Edits to a minibinder against a Cupriavidus DUF4142 domain-containing protein

Target, a DUF4142 domain-containing protein from Cupriavidus (possibly a single domain of it): MPFDARQPARTGRHARTALAAMLLCLTTTGLYAAPPAGDVDFMNKAAQAGQMEIDASKLAESKAASGTVKRFASQMLQDHRAAAEDLKRLATAKEVQLPTTPSPDDQKKLEAMGALQGASFDKQYASEVGVKAHNDAVALFRKAASDARDNDVRAFAKKTLPTLEHHLESAKKMASEVSR

Starting minibinder: MAEMTDDDRAYLRRLLEANGLSDADDEDIEAAFQFFQTFANADVFDDQDLADFLADVFIDQLRDERQ

Folding the sequences together gives this model.
């Protein structure tokens, strides 16, 4: 019998501690379950919608004629960039890869808006990006604030929803002003 | 891309009328077809929201050019 049972206590504690630490590391890598598919779908749609708001509002800062549109766009850049950073942190913690561009349809809308100038740009920005997109975003976030199964995804939706509701109110006032 | 079908032409005429251009002539319809192909493939006609948006943009541009 080549090993000494009296020494296993020291060697065993260090070996068991090292082995337990290795097993804990291996098991902890398996504990990060992805959120349910419905929650991931919300995160993807939220990322794409937020990127549309950022990209359209960058375009508005250079192409808008109305001071009201420029001020709204500046607020959209500030608030949607903050929301995008929150969503990115959430996605990293959940090991979810997010899209970094608007949806393909929204990319086409951005290209078409880029062909407009002055009052025509202001009208389409206010109606499409201001009102319509925020109506859709409010609906999306209300559903996730109620129905998201992951607690952190639901909390993100609840936190962001009041900002989107305020944006929608401001967007309606802006749209009314530029259509006159 | 250059091939507008009769169904495409009829659809575009209805789409432009629904978005406020009720007197589109054949030249307007051809211009609209070229505009839509620039931003979307044939599948744009299956997405009513995108089609309505692009129709609005096209009509605004057309009215600006006529001013």
């Amino acid at each position: 019998m080549p090993f000494d049972a009296r020494q296993p206590a020291r060697t065993g504690r260090h070996a068991r501690t090292a082995l337990a630490a290795m097993l804990l590391c291996l098991t902890t890598t398996g504990l990060y379950a992805a959120p349910p598919a419905g929650d991931v779908d919300f995160m993807n749609k939220a990322a794409q919608a937020g990127q549309m708001e950022i990209d359209a509002s960058k375009l508005a800062e250079s192409k808008a004629a109305s001071g009201t549109v420029k001020r709204f766009a500046s607020q959209m850049l500030q608030d949607h960039r903050a929301a995008a950073e929150d969503l990115k942190r959430l996605a990293t913690a959940k090991e979810v890869q997010l899209p970094t561009t608007p949806s393909p349809d929204d990319q086409k809308k951005l290209e078409a808006m880029g062909a407009l100038q002055g009052a025509s740009f202001d009208k389409q920005y206010a109606s499409e990006v201001g009102v319509k997109a925020h109506n859709d975003a409010v609906a999306l976030f209300r559903k996730a604030a109620s129905d998201a199964r992951d607690n952190d995804v639901r909390a993100f939706a609840k936190k962001t929803l009041p900002t989107l509701e305020h944006h929608l109110e401001s967007a309606k006032k802006m749209a009314s002003e530029v259509s006159r | 891309m250059a091939e507008m079908t009769d169904d495409d032409r009829a659809y575009l005429r209805r789409l432009l009328e629904a978005n406020g251009l009720s007197d589109a002539d054949d030249e307007d319809i051809e211009a609209a077809f070229q505009f839509f192909q620039t931003f979307a493939n044939a599948d744009v006609f299956d997405d009513q929201d995108l089609a309505d948006f692009l129709a609005d943009v096209f009509i605004d541009q057309l009215r600006d050019e006529r001013q």

All structures and binding outcomes described here come from computational predictions of the complex, and none is an experimental measurement.

(1) A40E+D49W. In the starting design, which is the initial parent sequence, loop residue Ala40 has no stable contact with the target. Asp49, in binder helix 4, forms salt bridges with target Lys109 and Lys132 and lies near the like charge of Glu128. The mutant is less likely to bind, by the model. It cannot be placed reliably on the target, so its contacts are unknown. Replacing a carboxylate between two lysines with a bulky, neutral indole is a plausible cause, although Glu40 may contribute.

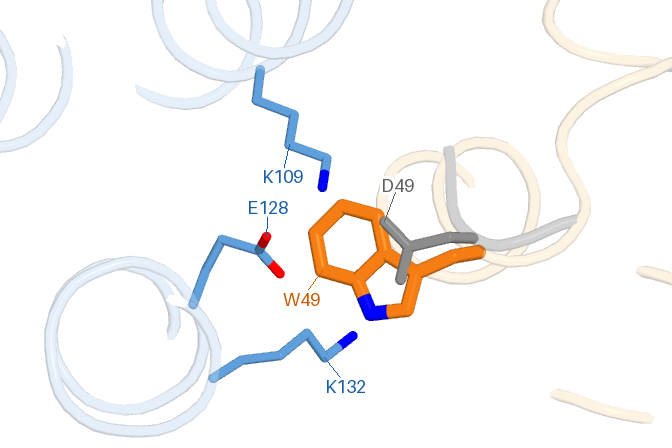
D49W overlaid on the parent pose near target Lys109, Glu128 and Lys132, with the old side chain in gray, the new one in orange and target residues in blue. Throughout, dashed lines are the polar contacts of just the one model drawn; a bond that most other predictions lack is treated as absent in the text.

(2) D47E+D49S. Binder Asp47 sits in a loop close to another acid, target Asp105, while Asp49 pairs with the target's Lys109 and Lys132. Predicted binding is weaker, and the complex has no dependable arrangement. Glu47 keeps the negative charge, and Ser49 cannot form salt bridges. Since both a large and a small neutral residue at position 49 accompany a decline, the lost charge is a likelier explanation than size, though neither edit is tested alone.

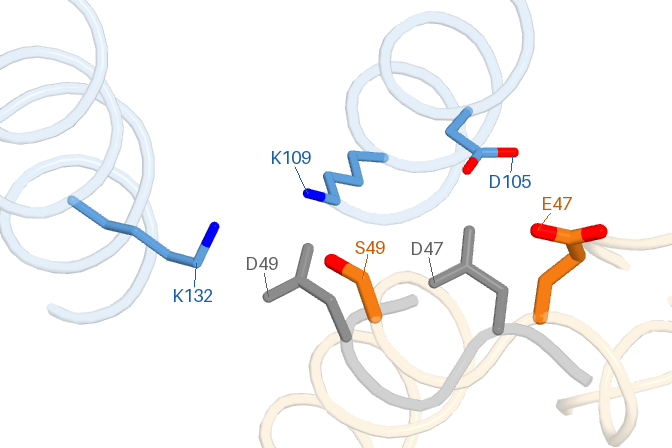
D47E and D49S with target Asp105, Lys109 and Lys132.

(3) D52R. Asp52 lies in binder helix 4 and makes no persistent contact with the target. Predicted affinity is essentially unchanged, and the parent sequence is kept. Arg52 only grazes target Lys132. The position appears peripheral enough that even a charge reversal matters little.

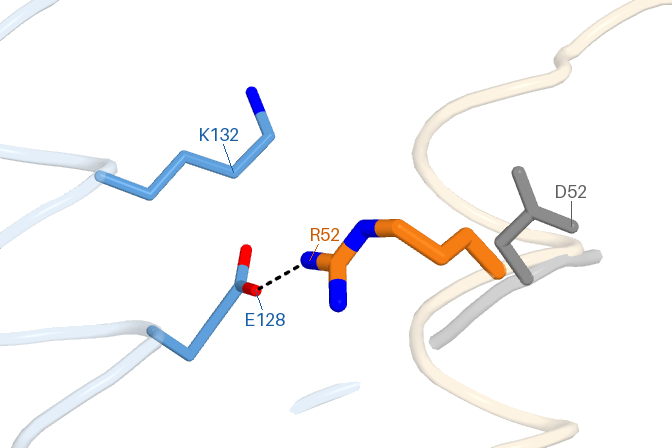
D52R with target Glu128 and Lys132.

(4) F39L. Phe39, in binder helix 2, rests against target Glu111 and Ala112. With this single edit, predicted affinity is lower and the binder's placement becomes uncertain. Leucine is also hydrophobic, so hydrophobicity alone seems insufficient here. A flat aromatic ring probably covers the small alanine and the aliphatic part of the glutamate better than a shorter, branched side chain can.

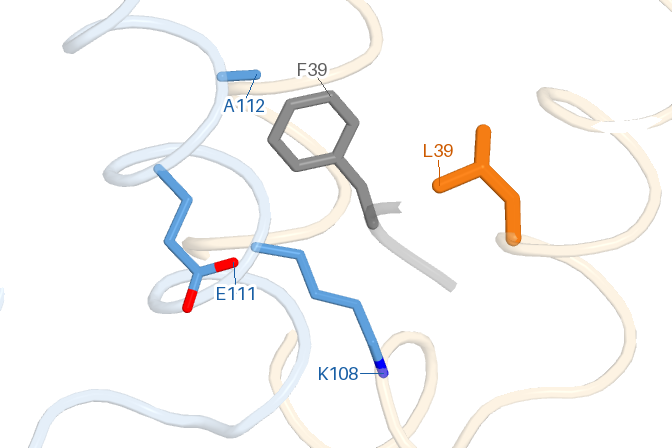
F39L overlaid on the parent pose near target Lys108, Glu111 and Ala112.

(5) L50Y+D60E. Both positions are in binder helix 4. Leu50 lies against target Lys108 and Lys109, and Asp60 makes a salt bridge with target Lys123 and a hydrogen bond with Gln124. By the model, this mutant is less likely to bind, and no trustworthy pose emerges. Tyrosine may be too large for the space beside the lysines, or the longer glutamate may fit its polar partners poorly. The two effects cannot be separated.

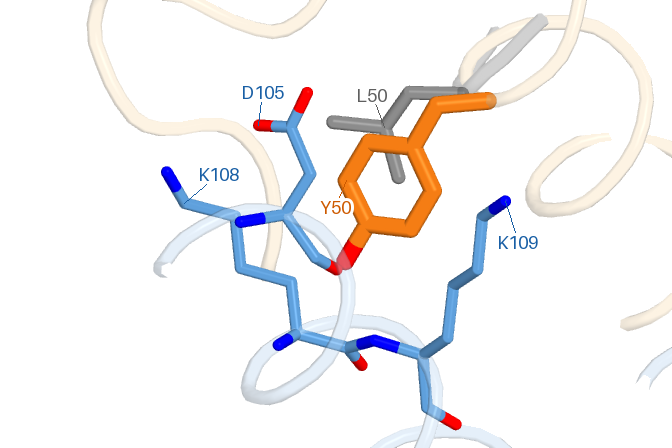
L50Y overlaid on the parent pose near target Asp105, Lys108 and Lys109.

(6) A40L+F53H. Binder Ala40 has no regular partner on the target, whereas Phe53, in helix 4, packs against target Lys109, Met113 and Glu128. The pair of edits gives weaker predicted binding, with no well-defined complex. Histidine is smaller and more polar than phenylalanine and would be expected to suit the methionine and the neighboring aliphatic stems less well. An effect of Leu40 is not excluded, particularly as position 40 is also altered in mutant 1.

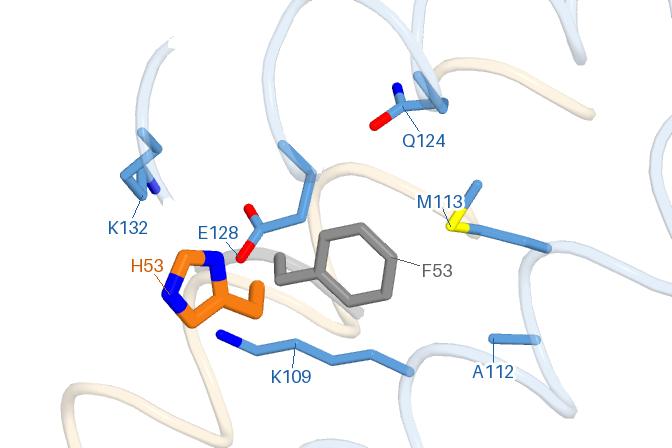
F53H overlaid on the parent pose near target Lys109, Ala112, Met113, Gln124, Glu128 and Lys132.

(7) L50V. Binder Leu50 contacts target Lys108 and Lys109. The mutant is about as likely to bind as the parent sequence, by the model, and the edit is not carried forward. Val50 packs against target Asp105 instead. A smaller aliphatic residue thus seems acceptable, with the new contact perhaps compensating for those given up.

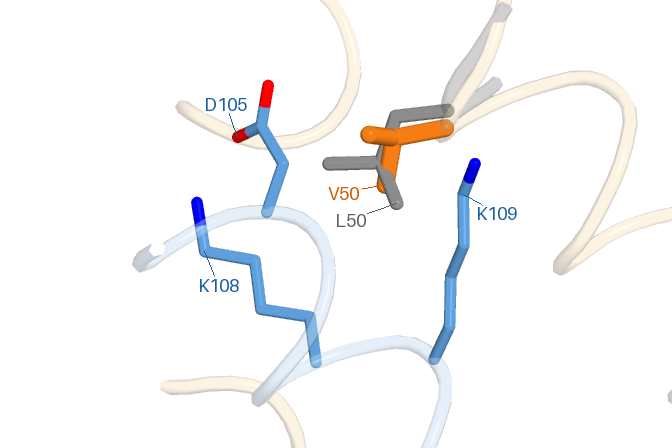
L50V with target Asp105, Lys108 and Lys109.

(8) V44D. Val44, in binder helix 3, has no lasting contact with the target. Predicted affinity is higher, and this mutant becomes the parent sequence. Asp44 lies against target Lys108 and forms a salt bridge with it, while also approaching the like charge of Asp105. The attraction to the lysine apparently outweighs that repulsion, bringing a previously unused position into the interface.

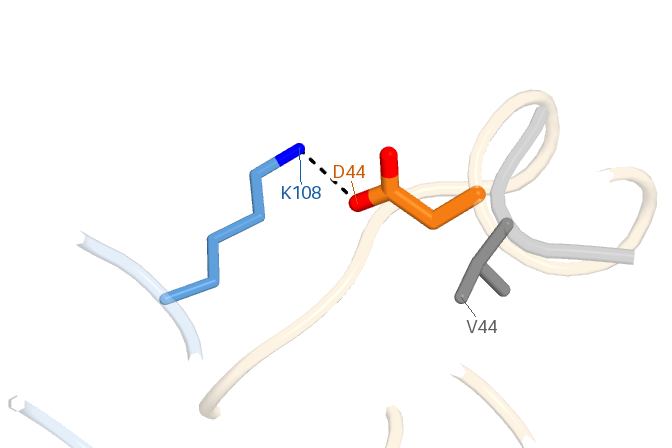
V44D with target Lys108.

(9) F39D+L50Q. Binder Phe39 covers target Glu111 and Ala112, and binder Leu50 sits against target Lys108 and Lys109. Predicted binding is much weaker, and the model finds no convincing placement. Two nonpolar side chains become polar at once, and Asp39 would put a negative charge near Glu111. Loss of the ring is a likely contributor in view of mutant 4, but the share due to Gln50 is unknown.

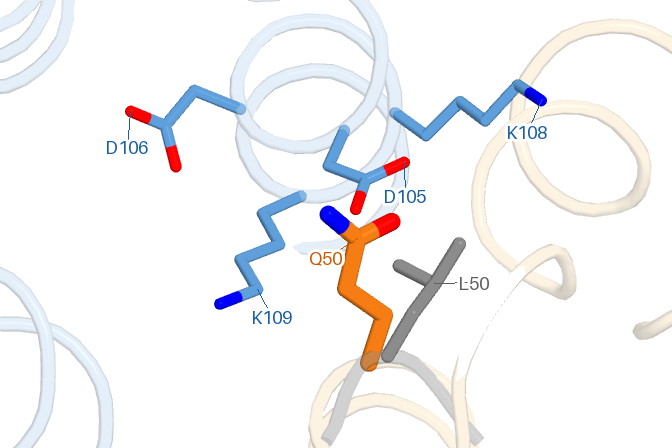
L50Q overlaid on the parent pose near target Asp105, Asp106, Lys108 and Lys109.

(10) F39Y+D47N. The binder's Phe39 packs against target Glu111 and Ala112, and its Asp47 lies near target Asp105. This mutant is more likely to bind, by the model, and both edits enter the parent sequence. Tyr39 keeps the same partners, consistent with a preference for an aromatic ring. Asn47 now hydrogen-bonds to Asp105. Exchanging a repelling carboxylate for an amide that can donate a hydrogen bond is an attractive explanation, and Glu47 in mutant 2 offers no such relief. Neither edit is isolated, however, so the gain belongs to the pair.

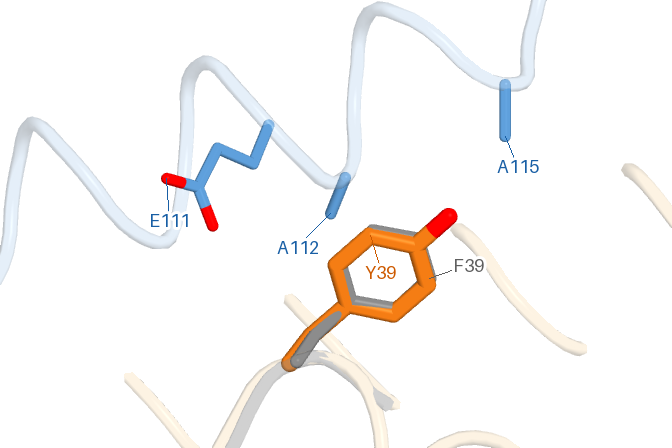
F39Y with target Glu111, Ala112 and Ala115.

(11) L50V+F53W. In binder helix 4, Leu50 touches target Lys108 and Lys109, and Phe53 touches target Lys109, Met113 and Glu128. Predicted affinity is far lower, and the pose is unresolved. Because L50V alone is neutral in an earlier parent sequence, suspicion falls mainly on Trp53, although the edits could interact. Together with mutant 6, this suggests a site fitted to phenylalanine, for which histidine may be too small or polar and tryptophan too large.

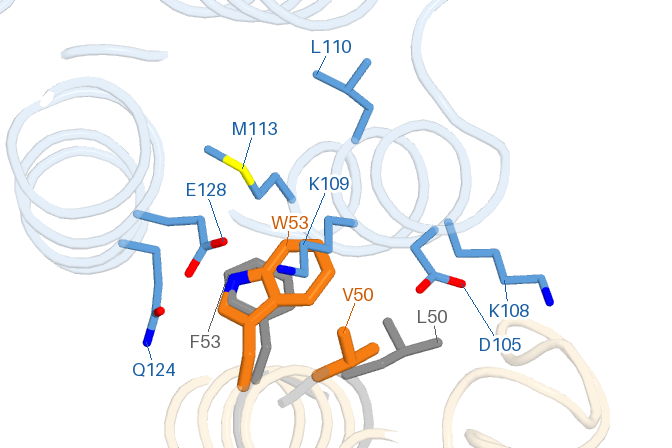
L50V and F53W overlaid on the parent pose near target Asp105, Lys108, Lys109, Leu110, Met113, Gln124 and Glu128.

(12) F35M. Phe35, in binder helix 2, makes only marginal contact with target Ala112. The edit leaves the binder much less likely to bind, by the model. Met35 has no consistent contact with the target, but so small a change at the interface does not explain so large an effect. The phenyl ring may instead support the binder's own fold or help position the nearby Tyr39.

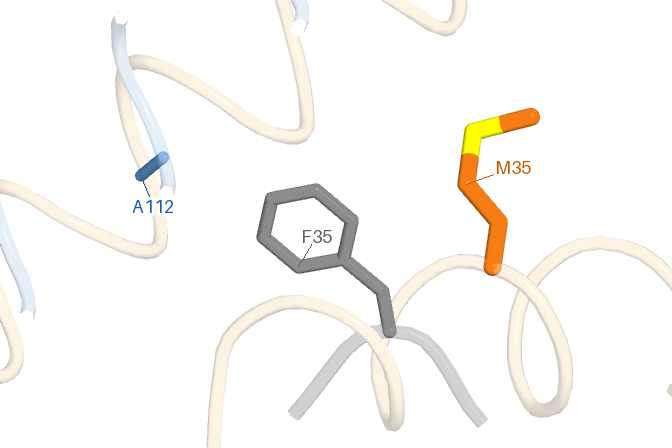
F35M with target Ala112.

(13) D60L. Asp60, in binder helix 4, has a salt bridge to target Lys123 and a hydrogen bond to Gln124. Predicted binding is stronger, and Leu60 is carried forward. The polar interactions give way to packing against target Leu116, Ser120 and Gln124, and binder Phe53 also gains contact with Gln124. Covering this partly nonpolar patch is probably worth more than the salt bridge, since a charged group pays a price for shedding water at an interface. Glu60 in mutant 5 keeps the charge and would not provide the same nonpolar surface.

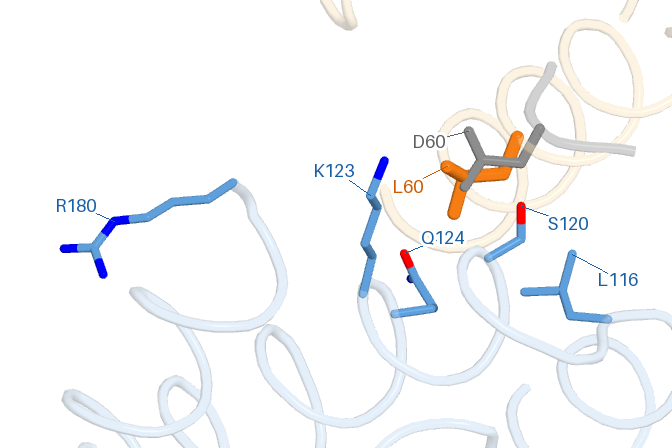
D60L with target Leu116, Ser120, Lys123, Gln124 and Arg180.

(14) N41W+D49Y. Binder Asn41, in a loop, just brushes target Lys108, and binder Asp49 forms salt bridges with target Lys109 and Lys132 near Glu128. A much lower affinity is predicted for this mutant. Trp41 makes no sustained contact. Tyr49 packs against Lys109, Glu128 and Lys132 and hydrogen-bonds to Glu128, but the salt bridges are gone. As in mutants 1 and 2, removal of Asp49 coincides with a decline, suggesting that packing cannot replace charge at this site. In each case a second edit could share responsibility.

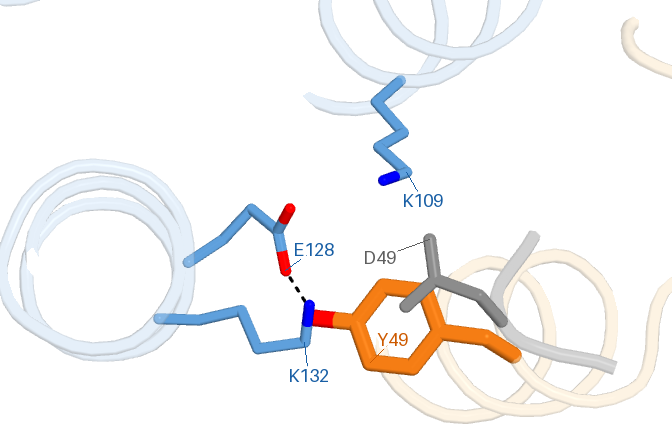
D49Y with target Lys109, Glu128 and Lys132.

(15) N41D+D56Q. Binder Asn41 lightly touches target Lys108, and Asp56, in binder helix 4, is at the edge of contact with target Gln124. The model gives stronger predicted binding, and both edits are retained. Asp41 forms a salt bridge with Lys108, joining Asp44 around that lysine, and the longer Gln56 hydrogen-bonds to Gln124. Each edit turns a glancing contact into a specific polar interaction, so either or both may account for the gain.

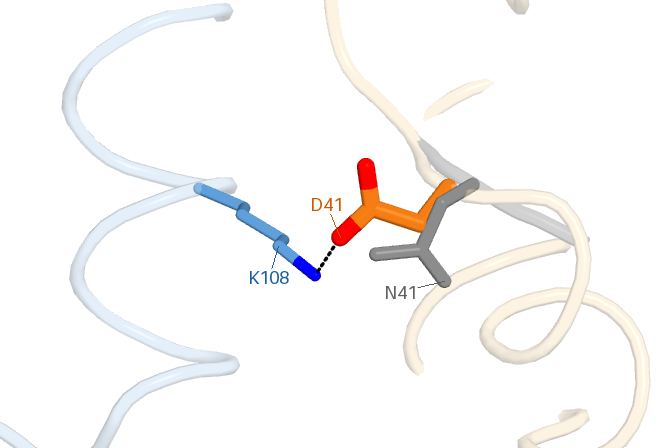
N41D with target Lys108.

Mutant 15 is the best design overall and carries F39Y+N41D+V44D+D47N+D56Q+D60L. Its predicted binding is much stronger than that of the starting design, and its interface is modelled with confidence.

Final minibinder: MAEMTDDDRAYLRRLLEANGLSDADDEDIEAAFQFFQTYADADDFDNQDLADFLAQVFILQLRDERQ

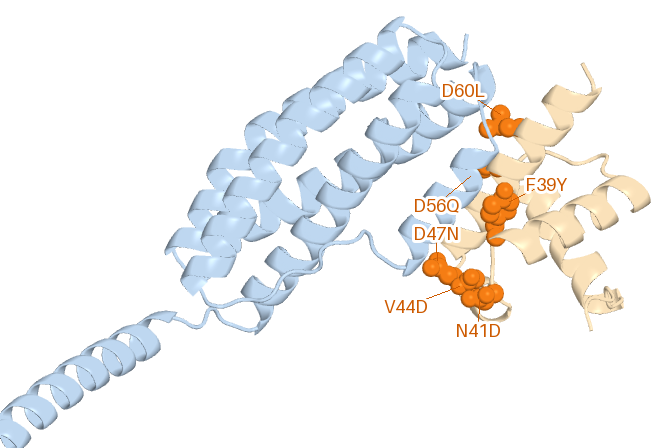
The final complex, with the target in pale blue, the binder in pale orange and side chains that differ from the starting design as orange spheres.

The predictions favor a binder that combines well-fitted hydrophobic packing with acids directed at particular target lysines. Target Lys108 is met by aspartates at binder positions 41 and 44, and target Lys109 and Lys132 by binder Asp49. Facing target Asp105, a neutral hydrogen-bond donor such as Asn47 appears preferable to an acid. For packing, the favored binder residues are phenylalanine or tyrosine at 39 over target Glu111 and Ala112, leucine or valine at 50, phenylalanine at 53 against target Met113 and its neighbors, and leucine at 60 beside target Leu116. Binder Gln56 adds a hydrogen bond to target Gln124. Binder Val57, against target Ala112, Leu116 and Gln124, and binder Asp64, hydrogen-bonded to target Ser120, complete the interface but are not varied.

The predictions most directly disfavor leucine at binder position 39 and methionine at 35, even though Phe35 makes little contact. Paired edits further suggest avoiding an acid at 39, neutral residues at 49, tyrosine or glutamine at 50, and histidine or tryptophan at 53. Charge pairing is favored selectively: it appears valuable around target Lys108, Lys109 and Lys132, whereas near target Lys123 the model prefers nonpolar packing.